# Side-chain swaps in a minibinder against an SRPBCC family protein

The target is an SRPBCC family protein from a Candidatus Aenigmatarchaeota archaeon.

Target sequence: MPSWVLEDDCLAPERYVRIVYSGPNPFSVYQSTFGILRRVLEIDPADYQERDFRWDISGDPRGFYVRALVEKKMDSRSVIHFEIIMQGNQPSDPSKNGNLTILIGAKLKTEYKLETPFQQSSLYRALLWIYNFFFYFRIRRGYIKICNDWISRLFAAYKAFLKLE

Starting binder sequence: SQALFNRRKGLAKMAKKLLDKLARELEARGGDGEPDPRKAQRLFDASKVHYDDFERRDAAAKTLEEKIALIDDYYAKMKAEFEAFL

Predicted starting complex, target first:
Amino acid sequence: MPSWVLEDDCLAPERYVRIVYSGPNPFSVYQSTFGILRRVLEIDPADYQERDFRWDISGDPRGFYVRALVEKKMDSRSVIHFEIIMQGNQPSDPSKNGNLTILIGAKLKTEYKLETPFQQSSLYRALLWIYNFFFYFRIRRGYIKICNDWISRLFAAYKAFLKLE
Amino acid sequence: SQALFNRRKGLAKMAKKLLDKLARELEARGGDGEPDPRKAQRLFDASKVHYDDFERRDAAAKTLEEKIALIDDYYAKMKAEFEAFL
Repeated sequence: MPSWVLEDDCLAPERYVRIVYSGPNPFSVYQSTFGILRRVLEIDPADYQERDFRWDISGDPRGFYVRALVEKKMDSRSVIHFEIIMQGNQPSDPSKNGNLTILIGAKLKTEYKLETPFQQSSLYRALLWIYNFFFYFRIRRGYIKICNDWISRLFAAYKAFLKLE
Repeated sequence: SQALFNRRKGLAKMAKKLLDKLARELEARGGDGEPDPRKAQRLFDASKVHYDDFERRDAAAKTLEEKIALIDDYYAKMKAEFEAFL
């Protein structure tokens, strides 16, 4: 089905903010991530998914990569997609330091579904563009501001968990 | 504020319903969906006049009440432009 989709990085021009950690038990960040996301973003388990999970125990330190996704619906046509990437190395010996990089980012996606042949016409698209620019643009700017605040709070929560402040 | 933001969301939702109603009426009149460039341009120009006026008055407004009234006024003017497009 055809649609008109607008996507913007909440942190534009950057895609992510980054946390770099060297210290004990970096894998604990992954283990705590759903709790952090639930507290800050106020989501249900259904809004959370792990797209990629890799945990290599064939050697030491154990390498891991996790890509966690959260969907936060803002209205009938706009959703914020959060992405948390955690990549690091976890020694089997808990007395040894590992490392971790956390990337936190989000995109605002707005979708106008074009369901009928008339809605796929040049005339309707022109009207929709006028609607988007003169009515919806300020709402999207508001969602970007909220998204940035959520990312800032996630950043602070992860840093607090790691005692990096 | 959150009150202003919620007001804009409500009015934008109503404006989208108006757009869809307009689209259904244009389709029923046998339109082929190709814009008359002059008609589309006139709608854009009129919309921009109302938008620029709203932005100036909102920047000057001091109270929440004033800002809400401006949002309502803007919606009413834009609604009239969309209805006149028919």

All structures and outcomes described here are model predictions, and none is an experimental measurement.

## The Phe134 patch and the binder's loop

The first candidate carries Y51I/Y74R. In the starting binder, Tyr51 rests on target Phe134, while Tyr74 hydrogen-bonds to that residue's backbone and lies against target Phe135. The predicted effect is strongly negative, leaving the starting design as the incumbent. Ile51 touches target Phe133 and Phe134, and Arg74 keeps both tyrosine contacts but sits near target Arg138. Charge repulsion is a plausible cost, although the two swaps cannot be separated.

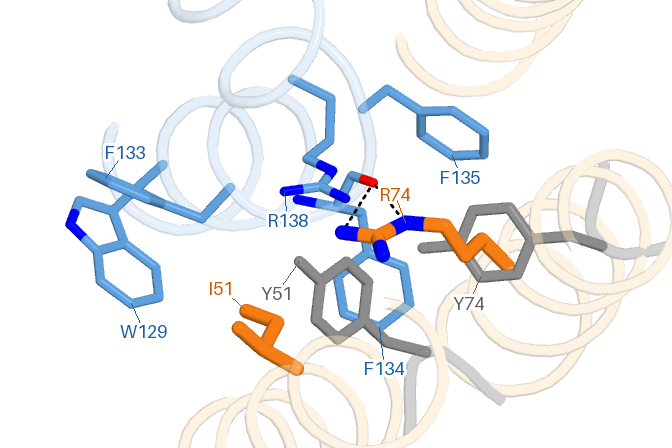
Y51I/Y74R beside target Trp129, Phe133, Phe134, Phe135 and Arg138, with old side chains in gray, new ones in orange and target residues in blue. Each close-up shows one of several predicted models, with close polar atoms joined by dashes; only those that persist from model to model count as bonds in the text.

D32G alters a binder loop aspartate that has no persistent target contact. The score is essentially unchanged. Gly32 also finds no partner, and the backbone hydrogen bond between binder Gly33 and target Leu123 disappears, suggesting that this bond is dispensable. The swap is not retained.

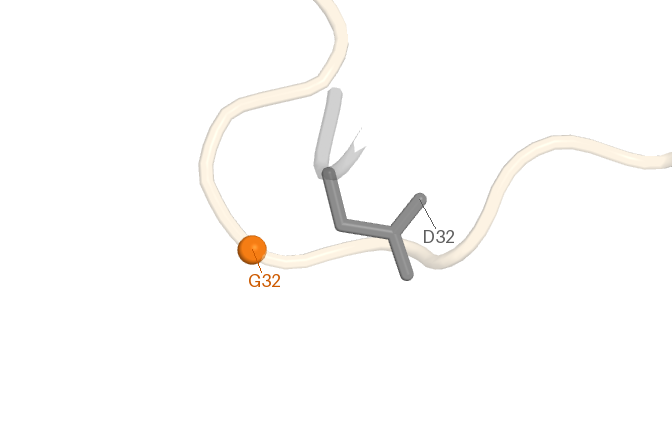
D32G, with the old binder superposed on the new pose and no target residue near enough to draw.

Y74L replaces only the binder tyrosine that engages the target's Phe134 backbone and Phe135. It is computed to be highly unfavorable. Leu74 merely grazes Phe134, and binder Lys16, Asp20 and Gly33 lose contacts elsewhere. Leucine is shorter and has no side-chain donor, so the site probably needs tyrosine's combination of reach, hydrogen bonding and an uncharged ring.

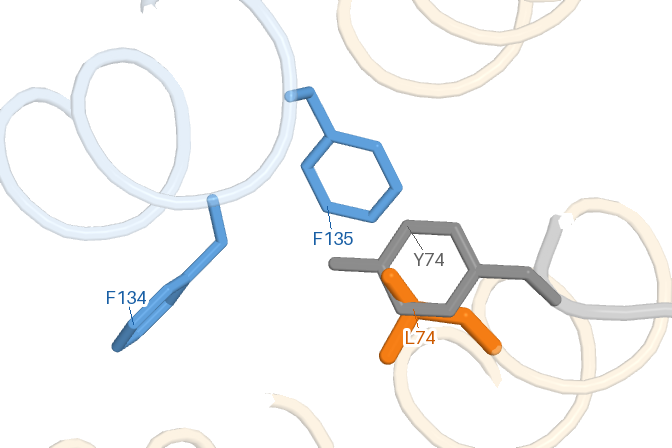
Y74L with target Phe134 and Phe135.

## From Phe118 to the Ile130 face

E27K reverses the charge of a binder residue lying against target Phe118. This candidate is predicted to bind more weakly than the incumbent. Lys27 still meets Phe118, while among other shifts binder Lys16 leaves target Tyr112 and binder Glu34 gains a hydrogen bond to target Ser122. The contacts offer no clear explanation.

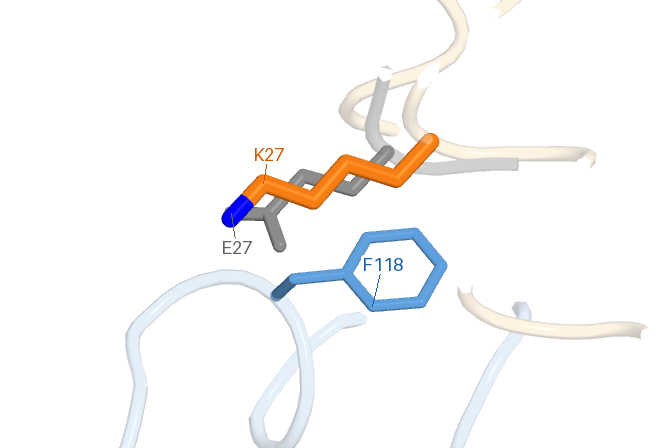
E27K next to target Phe118.

In F44I, the binder phenylalanine contacting target Ile130 and Phe134 becomes isoleucine. The predicted effect is neutral, and the incumbent stays. Ile44 keeps Ile130 and trades Phe134 for target Ala126 and Trp129, so one hydrophobic contact may substitute for another. The hydrogen bond from binder Asp20 to target Tyr124 lapses without evident penalty.

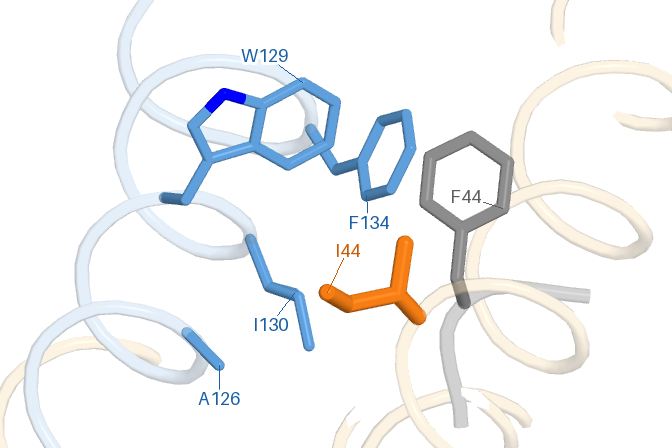
F44I among target Ala126, Trp129, Ile130 and Phe134.

S47A/F82L changes binder Ser47, which touches target Phe134, and binder Phe82, which touches target Ile130. The pair is inferior by the score. Ala47 preserves its contact, whereas Leu82 meets target Phe135 instead of Ile130. Reduced coverage of Ile130 could be responsible, but neither swap is tested alone.

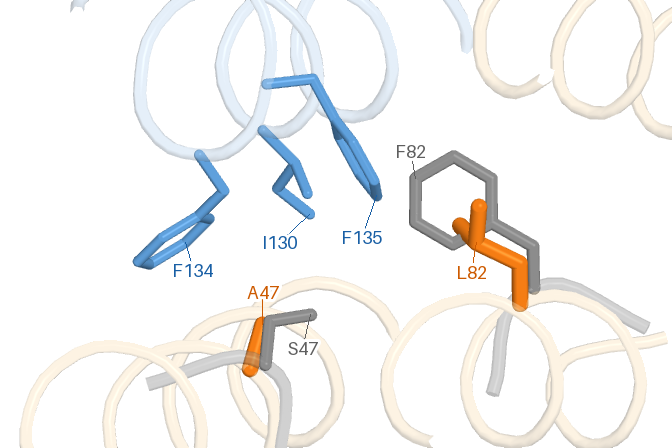
S47A/F82L with target Ile130, Phe134 and Phe135.

## Along the target surface from Leu123 to Tyr143

L19H places histidine where the binder's leucine nestles among target Leu127, Leu128 and Tyr131. Much weaker binding is predicted. The complex cannot be modelled reliably, so no new contacts can be assigned. A polar imidazole is probably costly to bury in this hydrophobic cluster.

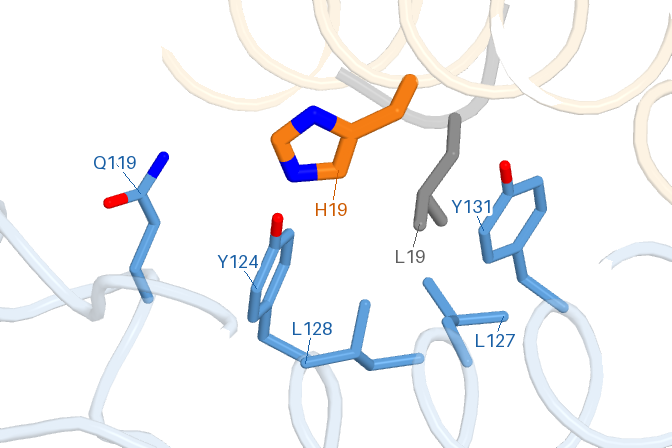
L19H superposed on the earlier design's pose, with target Gln119, Tyr124, Leu127, Leu128 and Tyr131.

The next candidate is E34I/L43K. Binder Glu34 only brushes target Leu123, and binder Leu43 sits against target Ile130. The combination is computed to be very unfavorable and yields no trustworthy binding geometry. Placing lysine's charge against Ile130 is a likely liability, though the loop swap may contribute.

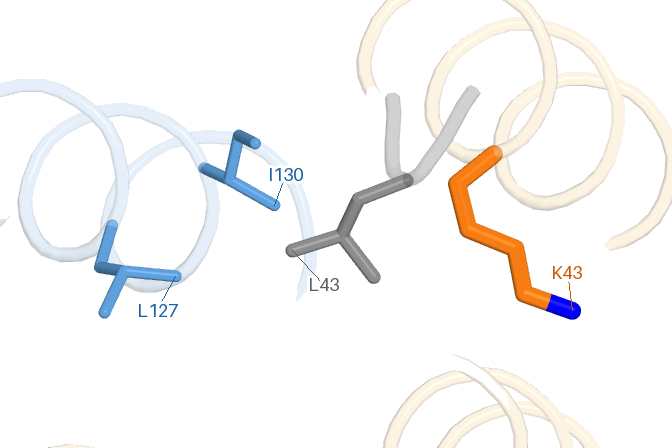
L43K near target Leu127 and Ile130.

A12F enlarges a binder alanine that shares a backbone hydrogen bond with target Tyr131. By the score, it is far inferior to the incumbent. The binder's placement becomes uncertain, perhaps because its first helix approaches the target too closely here to admit a phenyl ring.

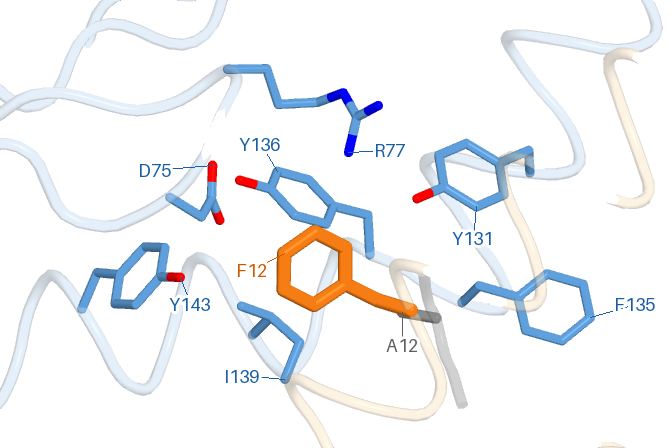
A12F with target Asp75, Arg77, Tyr131, Phe135, Tyr136, Ile139 and Tyr143.

K9L exchanges the binder lysine that lies across target Ile139 and Tyr143. The predicted effect is positive, and this candidate becomes the incumbent. Leu9 retains only the Ile139 contact, and binder Phe82 picks up target Phe135. Leucine plausibly suits the nonpolar Ile139 better because it covers that side chain without bringing a charge into the interface.

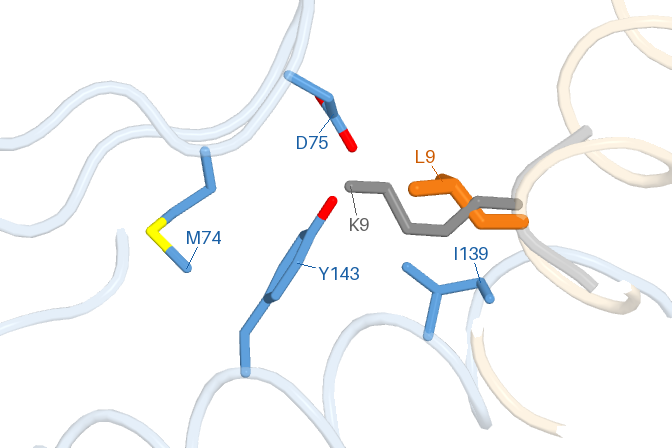
K9L with target Met74, Asp75, Ile139 and Tyr143.

On the K9L background, A23K lengthens a binder residue tucked against target Phe118 and Tyr124. The candidate is predicted to bind far more weakly. Lys23 keeps both neighbors and reaches target Gln119, but binder Lys16, Asp20 and Gly33 lose contacts. Those losses also accompany the neutral F44I, so crowding a long, charged chain between aromatic rings seems the likelier cause.

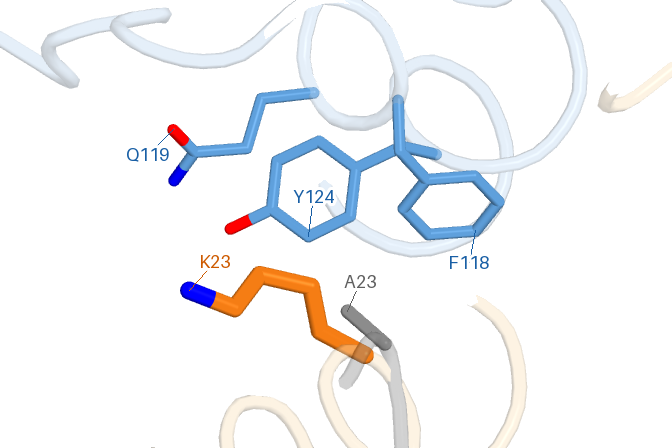
A23K beside target Phe118, Gln119 and Tyr124.

L11V/A40V introduces two valines into the binder. Leu11 has no lasting target contact, and Ala40 just reaches target Ile130. The pair is computed to be favorable and joins K9L in the incumbent. Val11 now meets target Phe135, while Val40 skims target Leu123, Ala126 and Ile130. Binder Lys16 gains a hydrogen bond to target Tyr124, and binder Phe82 releases Phe135. A closer hydrophobic fit may explain the gain, which cannot be assigned to either valine.

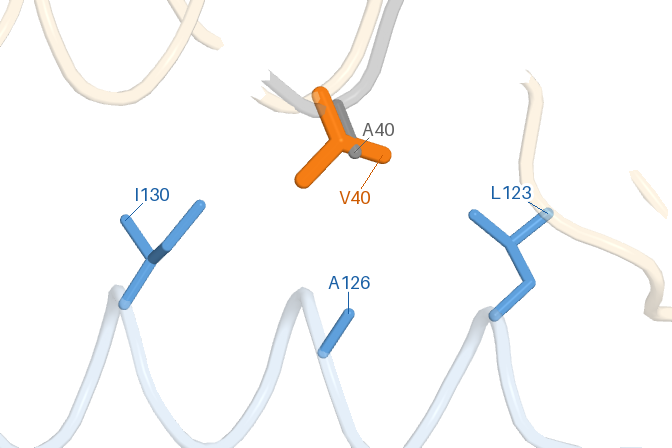
A40V with target Leu123, Ala126 and Ile130.

L19A/L43V shortens two binder leucines. In the incumbent, Leu19 contacts target Tyr124, Leu127, Leu128 and Tyr131, and Leu43 contacts target Ile130. Here the predicted effect is negative. Ala19 retains only a glancing contact with Leu127, Val43 has no stable partner, and binder Phe44 also leaves Ile130. The smaller side chains probably underfill the interface, although their separate costs are unknown.

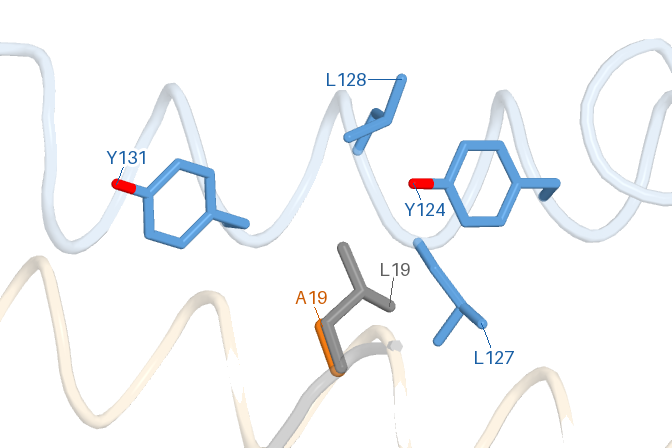
L19A with target Tyr124, Leu127, Leu128 and Tyr131.

## The binder's first helix and adjoining loop

E27D shortens the binder's acidic side chain beside target Phe118. No appreciable change in binding is predicted, and Glu27 is kept. Asp27 makes the same contact. Taken with E27K, this suggests that charge matters more than a small difference in length, though no charged partner is evident.

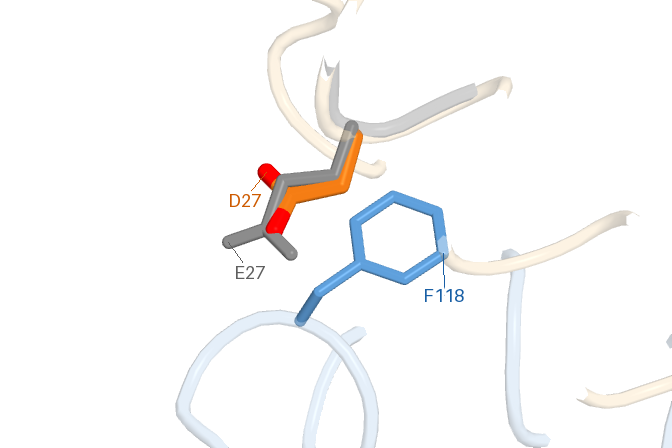
E27D next to target Phe118.

D20E/S47A modifies binder Asp20, which hydrogen-bonds to target Tyr124, and binder Ser47, which adjoins target Phe134. The candidate is about level with the incumbent by the score and is not adopted. Glu20 leans on Tyr124 and hydrogen-bonds to both it and target Gln119, while Ala47 still touches Phe134. Binder Lys16 loses its own bond to Tyr124, so the polar gains and losses may cancel.

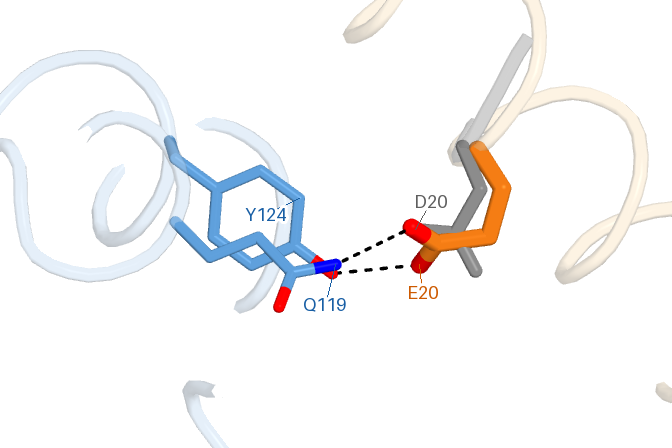
D20E with target Gln119 and Tyr124.

A12L returns to binder Ala12, which in the incumbent touches target Phe135 and keeps its backbone hydrogen bond with target Tyr131. The swap is computed to be unfavorable. Leu12 preserves the bond and contacts target Tyr131, Phe135, Tyr136 and Ile139, but binder Phe5 loses target Ile139 and Gly142. As suspected for phenylalanine, extra bulk may wedge the helix away from the target.

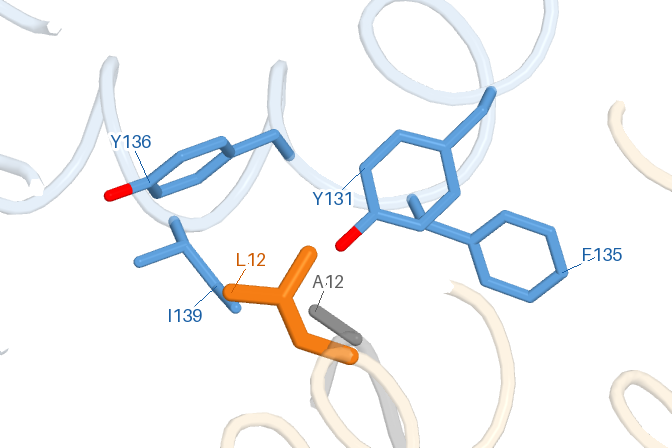
A12L among target Tyr131, Phe135, Tyr136 and Ile139.

E34R reverses the charge of a binder loop residue in marginal contact with target Leu123. The predicted effect is negligible, and the incumbent stands. Arg34 touches Leu123 just as lightly, consistent with a position that mostly faces solvent.

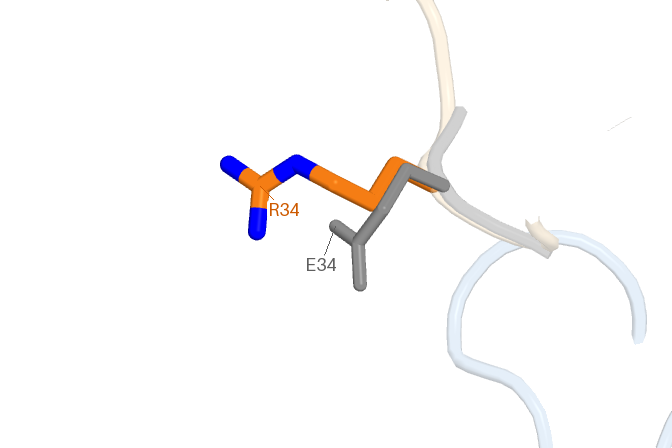
E34R, with no target residue near enough to draw.

## The complete interface

The best design overall is K9L/L11V/A40V. It is far superior to the starting binder by the score, and its interface is predicted with confidence.

Final binder sequence: SQALFNRRLGVAKMAKKLLDKLARELEARGGDGEPDPRKVQRLFDASKVHYDDFERRDAAAKTLEEKIALIDDYYAKMKAEFEAFL

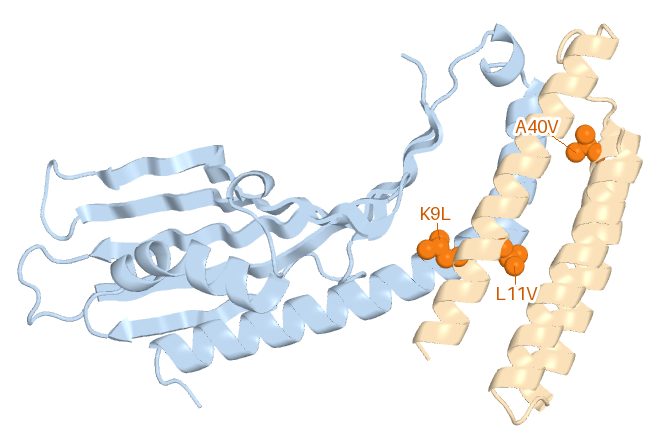
The final complex, with the target in pale blue, the binder in pale orange and the K9L/L11V/A40V side chains as orange spheres.

The predictions favor a binder that covers the target's helical surface from Phe118 to Tyr143 with well-fitted hydrophobic side chains. Binder Leu19 meets the cluster around target Leu127 and Tyr131, and binder Leu43 covers target Ile130. Binder Tyr74 supplies both a ring against target Phe135 and a hydrogen bond to the target's Phe134 backbone. Leucine is preferred to lysine at binder position 9, and valines at 11 and 40 are favored as a pair. Binder positions 12 and 23 do best with alanine among the residues tried, even though larger side chains can touch more of the target.

The modelled binder tolerates Gly32 or Arg34 in its loop, isoleucine at 44 and either acidic residue at 27. The predictions disfavor added bulk at binder positions 12 and 23, histidine at 19, lysine at 27 and leucine at 74. With less certainty, because the swaps come in pairs, they also argue against positive charge at 43 or 74 and against shrinking the hydrophobic side chains at 19, 43 and 82.